The target was a BON domain-containing protein from Apibacter, and the sequence used may represent a single domain of it.

Target sequence: MKQIKKILLAFVVMGTLSFSLTSCKNEPKDSDLVTKAKSVIPEGVTIDVKKGVATLSGEYNDDAAKQSTENAIKAIPGIKAVEDNASVKAALNDVEVSIDSVLKSKVNDILKGYSGVTADINNGVVTLNGVLNRNELPRLMQAINTLQPKKIEQKLSLK

The starting design was an 84-residue minibinder: SEEEREEIYEIWYEVFRGMGQAIVEELKGVKDKKKARRLARKRMENLKNNIEAAFKKPEQREQRNRMLRKIYKIFLPRIRKVLQ

Modelled complex:
Amino acid sequence: MKQIKKILLAFVVMGTLSFSLTSCKNEPKDSDLVTKAKSVIPEGVTIDVKKGVATLSGEYNDDAAKQSTENAIKAIPGIKAVEDNASVKAALNDVEVSIDSVLKSKVNDILKGYSGVTADINNGVVTLNGVLNRNELPRLMQAINTLQPKKIEQKLSLK
Amino acid sequence: SEEEREEIYEIWYEVFRGMGQAIVEELKGVKDKKKARRLARKRMENLKNNIEAAFKKPEQREQRNRMLRKIYKIFLPRIRKVLQ
């Protein structure tokens, strides 16, 4: 029975437990299905339901979240089909990891000349840590910058 | 020592001037003006963050503000010209 909207409709029909909207209708309304589905969808995913077809949009954190969400939505009584148009961050992260791999290799080549300096690369961001002779700073920063990282974050101690 | 602090300040100035010029040169290569404006915003934010990280301590506030003014005075007009 279409629970939230049915309850409100019951109040509209003068507080009786009347059947003015539904003459023994047992199919949940799309709005009721959306309410139930929202309790099982993760952050970053949105849902719309029309005629029992659930349409998912947004981003999942990984494939496991995608699979569990699809299964949970399919288990809701009244859902006839799931059309999952949401993407998985893991696929986007794989592309960024590949880009980070290239950047990391080039940064490590540069850092061979700077034994006290290490770098962490994440999502195109180069984070420089360690100790550096201050006279070497312009040359190092220029070399890193020529790799066109998304950002440079420096946490260097200068000697 | 005060001399050491001023030497470090001038070394950072050299770094940030180089970063600012690299931003200008990168923007010259971007044909889509909308993309160029987004890129300029991101690059200038990163430059600002690096200046703030270099002069992070409360007693360095004057140096930080002086560096920000100096670098922005040089590069904001150059970036605007490229983006016009």

The site on the target comprised a helical stretch from R134 to T146, a loop from Q148 to K150, and strand residues from K151 to L158. The binder's first helix lay against target residues R134, L137, P138 and M141 and reached Q154 and L158, while its second helix hydrogen-bonded to the target backbone at K150 and I152. Nothing was measured, and all structures and effects on binding were computed predictions.

The first variant, V15Y, replaced a valine in the binder's first helix that rested on target L137, P138 and M141. For the binder in complex with the target, this was predicted to be a strongly affinity-reducing change. No reliable pose emerged, possibly because tyrosine was too bulky for this hydrophobic patch, and the starting design remained the running best.

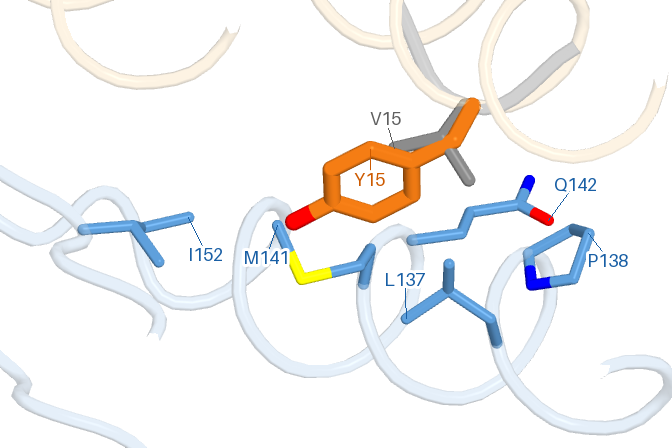
V15Y overlaid on the earlier pose, with the old side chain gray, the new one orange, and target L137, P138, M141, Q142 and I152 blue. Here and below, any dashes link polar atoms that lie close in one sampled model; the discussion ignores those that don't recur across predictions.

W12V removed a first-helix tryptophan that lay against target L137, Q154 and L158. This swap was predicted to hurt binding severely and was discarded. The complex could not be placed with confidence. A short, branched valine may have surrendered the ring's contacts while offering nothing in exchange.

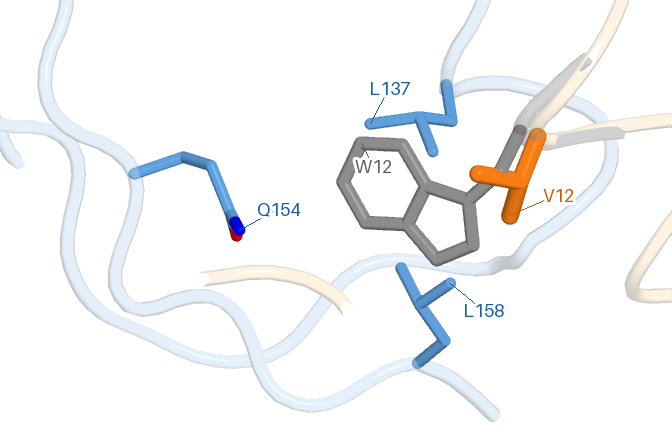
W12V overlaid on the earlier pose, beside target L137, Q154 and L158.

E7L altered a first-helix glutamate that formed a salt bridge with target R134. Its computed effect was to weaken binding greatly, and the running best stood. No dependable pose was found. Leucine presumably failed to supply a polar partner for the arginine's guanidinium group.

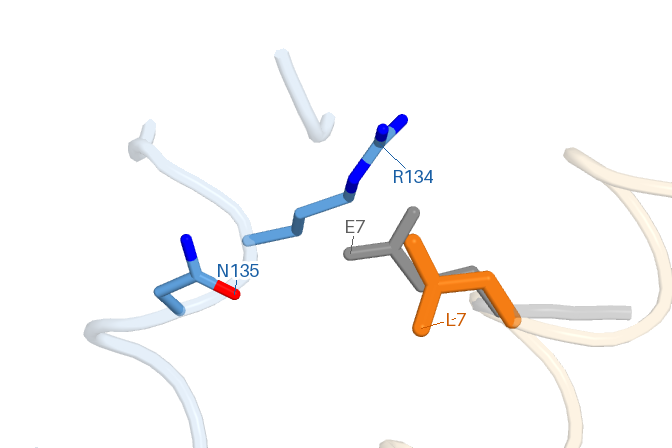
E7L overlaid on the earlier pose, beside target R134 and N135.

W12Q returned to the binder tryptophan that contacted target L137, Q154 and L158. In the modelled complex it was a strongly affinity-enhancing change, and the variant became the running best. The new glutamine hydrogen-bonded to target Q154, and the pose shifted. Binder M19 now met target M141 and N145, binder R43 exchanged its hydrogen bond to the target K150 backbone for one to Q148, and binder N46 lost its contacts with target K151 and I152. A slimmer side chain with enough reach to form a hydrogen bond may have let the first helix settle more favorably.

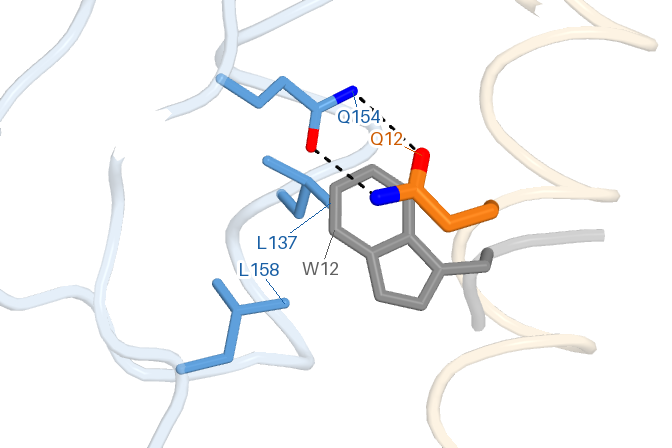
W12Q, shown with target L137, Q154 and L158.

On this background, I8V/N50D changed a first-helix isoleucine touching target L158 and a second-helix asparagine hydrogen-bonded to the backbone of target I152. The pair was predicted to hurt binding badly and was dropped. No trustworthy pose resulted. Aspartate lacks the amide that can donate a hydrogen bond to a backbone carbonyl, which offered one explanation, although the two swaps were not separated.

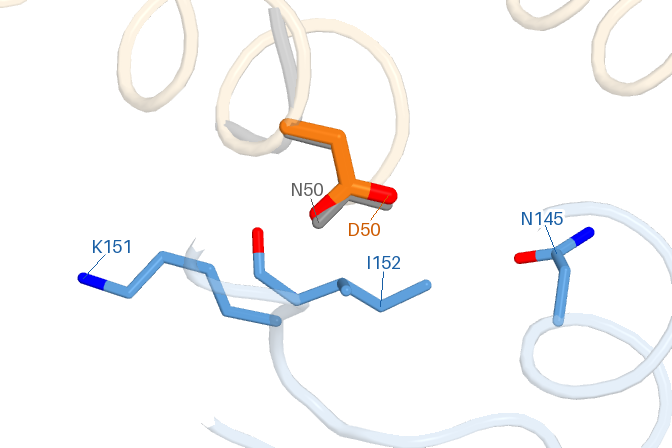
N50D overlaid on the earlier pose, beside target N145, K151 and I152.

E7Q neutralized the binder glutamate that both leaned on target R134 and paired with its charge. Its predicted effect was to leave binding about as it was, so the glutamate was kept. Glutamine still lay against the arginine and hydrogen-bonded to it. Set beside the leucine result, this suggested that a hydrogen-bond acceptor could suffice here without a formal charge.

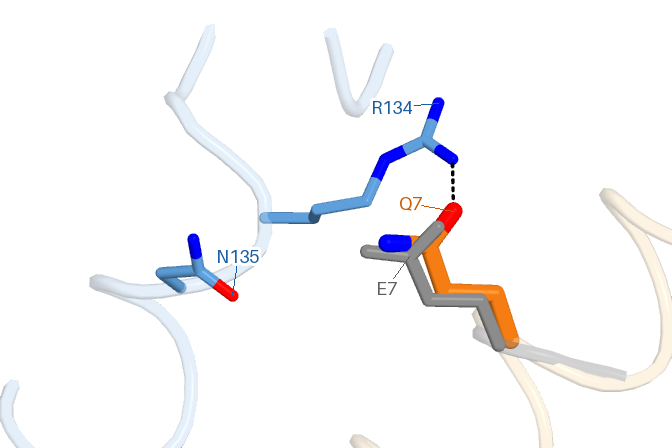
E7Q, shown with target R134 and N135.

E7W put tryptophan in place of the same salt-bridge partner of target R134. This was computed to be a sharply affinity-reducing change, and it was not retained. The binder had no well-defined placement. Like leucine, the indole offered no oxygen to accept the arginine's hydrogen bonds, and its bulk may have added to the cost.

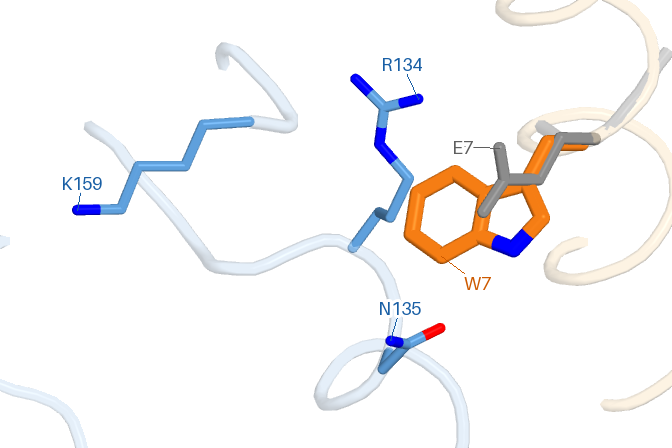
E7W overlaid on the earlier pose, beside target R134, N135 and K159.

A54S added a hydroxyl to a second-helix alanine that only grazed target Q154. The swap was predicted to hurt binding greatly, leaving the running best unchanged. No convincing pose was obtained, and the alanine's marginal contact did not explain so large a loss.

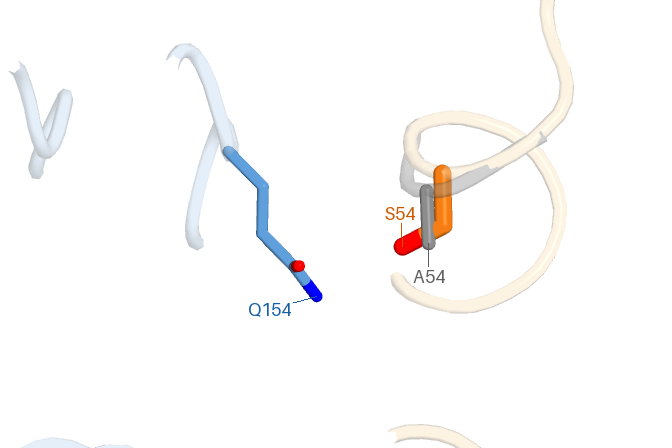
A54S overlaid on the earlier pose, beside target Q154.

V15Y was then tried in the design carrying W12Q, where the valine still sat on target L137, P138 and M141. Its modelled effect was again to weaken binding severely, and valine stayed. The absence of a reliable pose in both backgrounds supported the inference that this patch had little room for a large aromatic side chain.

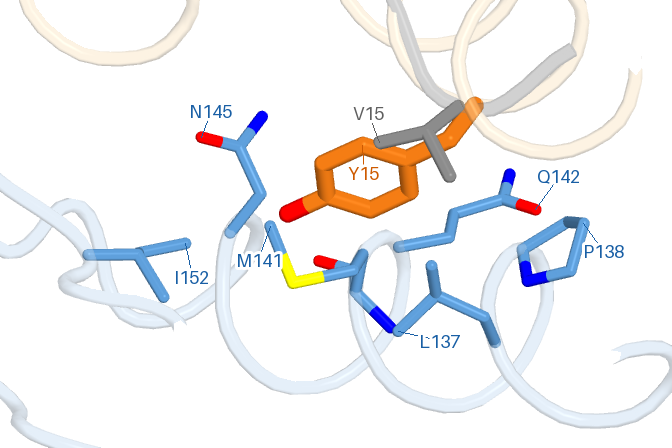
V15Y overlaid on the earlier pose, beside target L137, P138, M141, Q142, N145 and I152.

A53H enlarged a second-helix alanine that rested against target K151. In the complex it was predicted to be a strongly affinity-reducing change and was set aside. The binding geometry was left uncertain. An imidazole ring may have crowded the target strand where a methyl group had fitted.

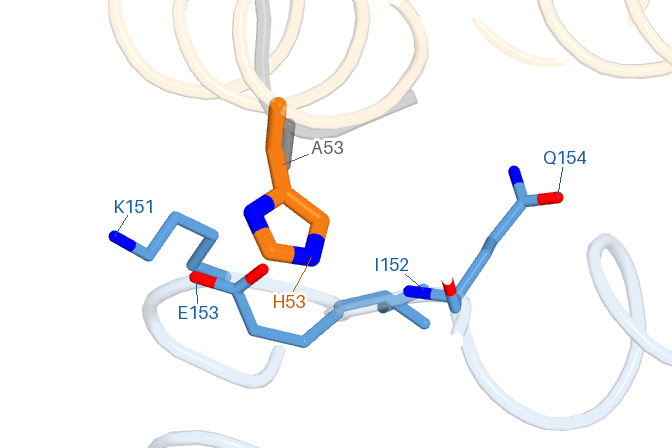
A53H overlaid on the earlier pose, beside target K151, I152, E153 and Q154.

M19F/K56R altered the first-helix methionine lying on target M141 and N145, together with a binder loop lysine salt-bridged to target E153. This combination was predicted to help binding and became the running best. Phenylalanine kept the methionine's contacts and also reached target I152. Arginine preserved the salt bridge but came near the like charge of target K155. A ring spanning the target's helix and strand was a plausible source of the gain, though neither swap was tested alone.

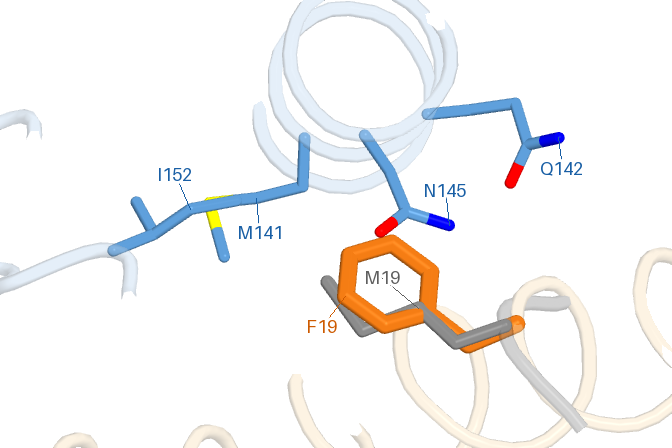
M19F, shown with target M141, Q142, N145 and I152.

F19W/R43H replaced that phenylalanine, which touched target M141, N145 and I152, and the second-helix arginine that lay against and hydrogen-bonded to target Q148. The computed effect was to weaken binding greatly, and neither swap was kept. No credible pose was found. Tryptophan may have been too large, histidine too short to reach the target loop, or both.

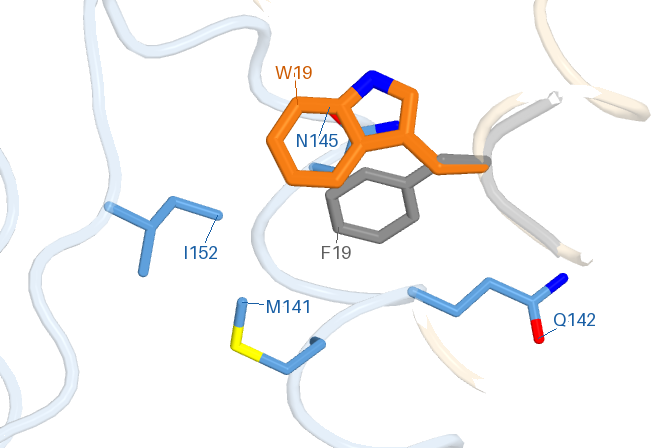
F19W overlaid on the earlier pose, beside target M141, Q142, N145 and I152.

E7R/F19L changed the binder glutamate paired with target R134 and the phenylalanine on target M141, N145 and I152. The variant was modelled as strongly affinity-reducing and was rejected. The new arginine placed a positive charge near target R134, while leucine retained only the contact with target N145. Binder A53 gained contact with target E153, and binder R43 no longer lay against target Q148. Charge repulsion and lost hydrophobic contact could each have contributed.

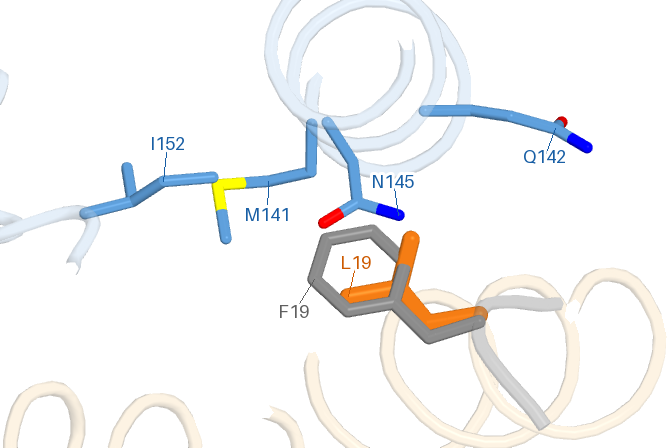
F19L, shown with target M141, Q142, N145 and I152.

E7L/I11D replaced the same glutamate partner of target R134 and, a helical turn away, an isoleucine covering target R134, L137 and P138. Together the swaps were predicted to hurt binding, so the running best stood. Leucine still touched target R134, and aspartate formed a salt bridge with it and met target L158. However, the isoleucine's contacts with target L137 and P138 disappeared, as did the salt bridge from binder E4 to target R134. The loss was milder than with E7L alone, perhaps because aspartate supplied a substitute charge, although the backgrounds differed.

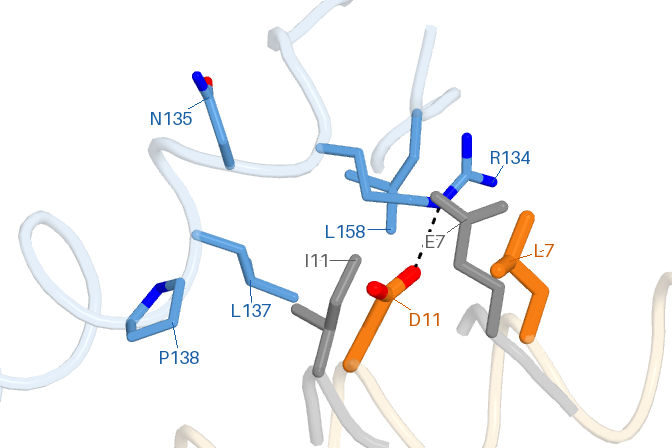
E7L/I11D, shown with target R134, N135, L137, P138 and L158.

A22Q lengthened a first-helix alanine that had no persistent contact with the target. Its predicted effect was to strengthen binding, and the variant became the running best. Glutamine hydrogen-bonded to target N145 and the backbone of target Q142. Further hydrogen bonds appeared between the binder E14 backbone and target Q142, and between binder N46 and the target K150 backbone. The long amide side chain apparently extended the interface onto a polar part of the target helix.

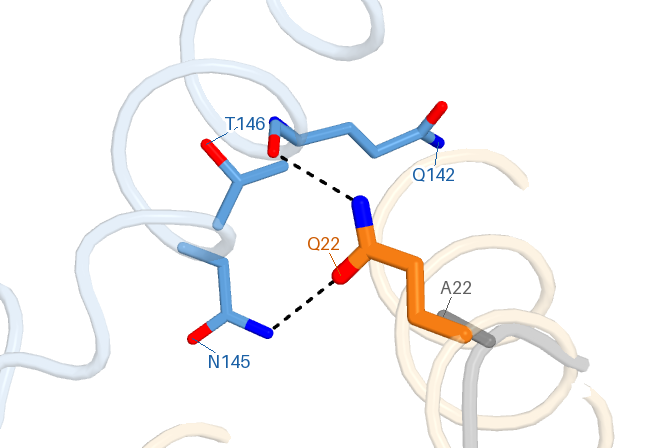
A22Q, shown with target Q142, N145 and T146.

I8E introduced a charge at a first-helix isoleucine that by now only brushed target R134 and L158. In the computed complex it was a roughly affinity-neutral change and was not carried forward. The glutamate found no lasting partner, binder E4 lost its salt bridge to target R134, and binder E7 ceased to pack against that arginine. These contacts seemed to contribute little in this background.

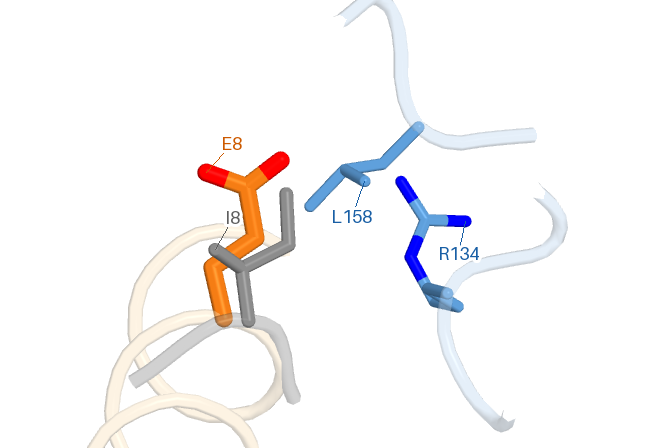
I8E, shown with target R134 and L158.

F19M/A53S changed the binder phenylalanine, now touching target M141, Q142, N145 and I152, and the alanine resting on target K151. The pair was predicted to hurt binding and was discarded. Serine kept the alanine's contact, whereas methionine reached only target M141 and N145. This agreed with a preference for the broader surface of phenylalanine, but a cost from serine could not be excluded.

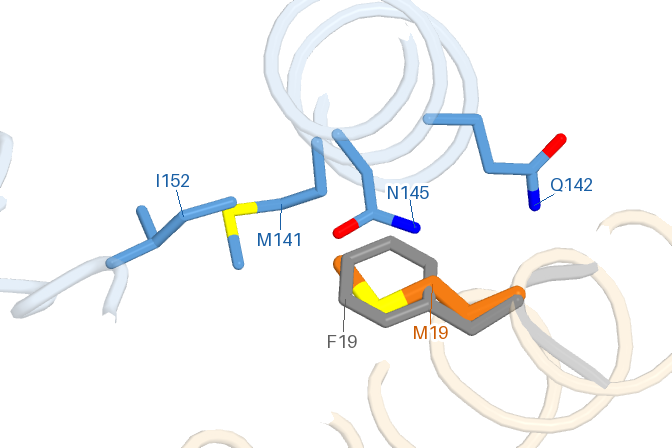
F19M, shown with target M141, Q142, N145 and I152.

E26S shortened a first-helix glutamate that made only glancing contact with target Q148. Its modelled effect was to leave binding essentially unchanged, and the running best was retained. Serine made no consistent contact, as might be expected at the rim of the interface.

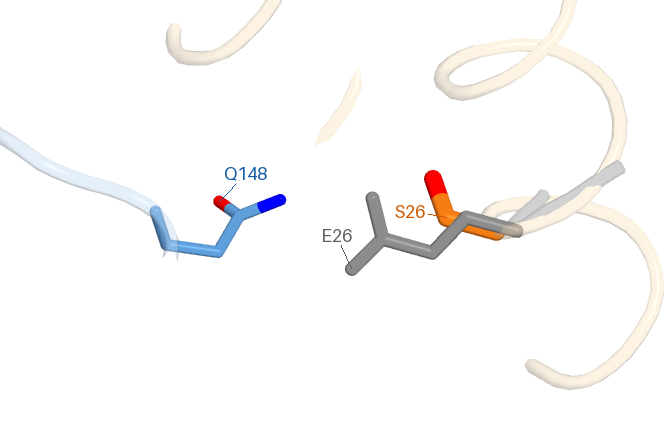
E26S, shown with target Q148.

The best design overall carried W12Q/M19F/A22Q/K56R. It was predicted to bind far better than the starting design, and its interface was modelled with confidence.

Final sequence: SEEEREEIYEIQYEVFRGFGQQIVEELKGVKDKKKARRLARKRMENLKNNIEAAFRKPEQREQRNRMLRKIYKIFLPRIRKVLQ

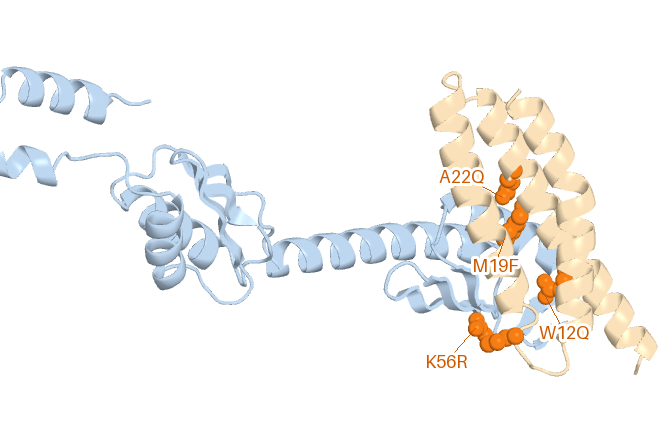
The whole final complex, with the target pale blue, the binder pale orange, and side chains that differ from the start as orange spheres.

Taken together, the predictions favored a closely fitted hydrophobic center flanked by polar contacts. Binder I11 and V15 covered the target patch formed by L137, P138 and M141, and binder F19 linked target M141 to I152. Phenylalanine appeared the best fit of the residues tried at that position, although every comparison involved a second swap. At one end of the site, target R134 was best served by a hydrogen-bond acceptor, glutamate or glutamine, at binder position 7. The gains traceable to single swaps both came from glutamines, at binder position 12 facing target Q154 and at position 22 facing target Q142 and N145. In the final model, binder R43 engaged target Q148, binder N46 and N50 hydrogen-bonded to the backbone of the target's loop and strand, and binder R56 paired with target E153, though the separate value of these contacts was not established.

The predictions disfavored tyrosine at binder position 15, valine at 12, and hydrophobic or, less certainly, positively charged residues at 7. They also favored keeping the small alanines at binder positions 53 and 54, where histidine and serine, respectively, were costly. Aspartate at 11 or 50 and histidine at 43 occurred only in unfavorable double variants and so warranted caution, whereas the peripheral binder positions 8 and 26 each tolerated a polar swap without predicted gain.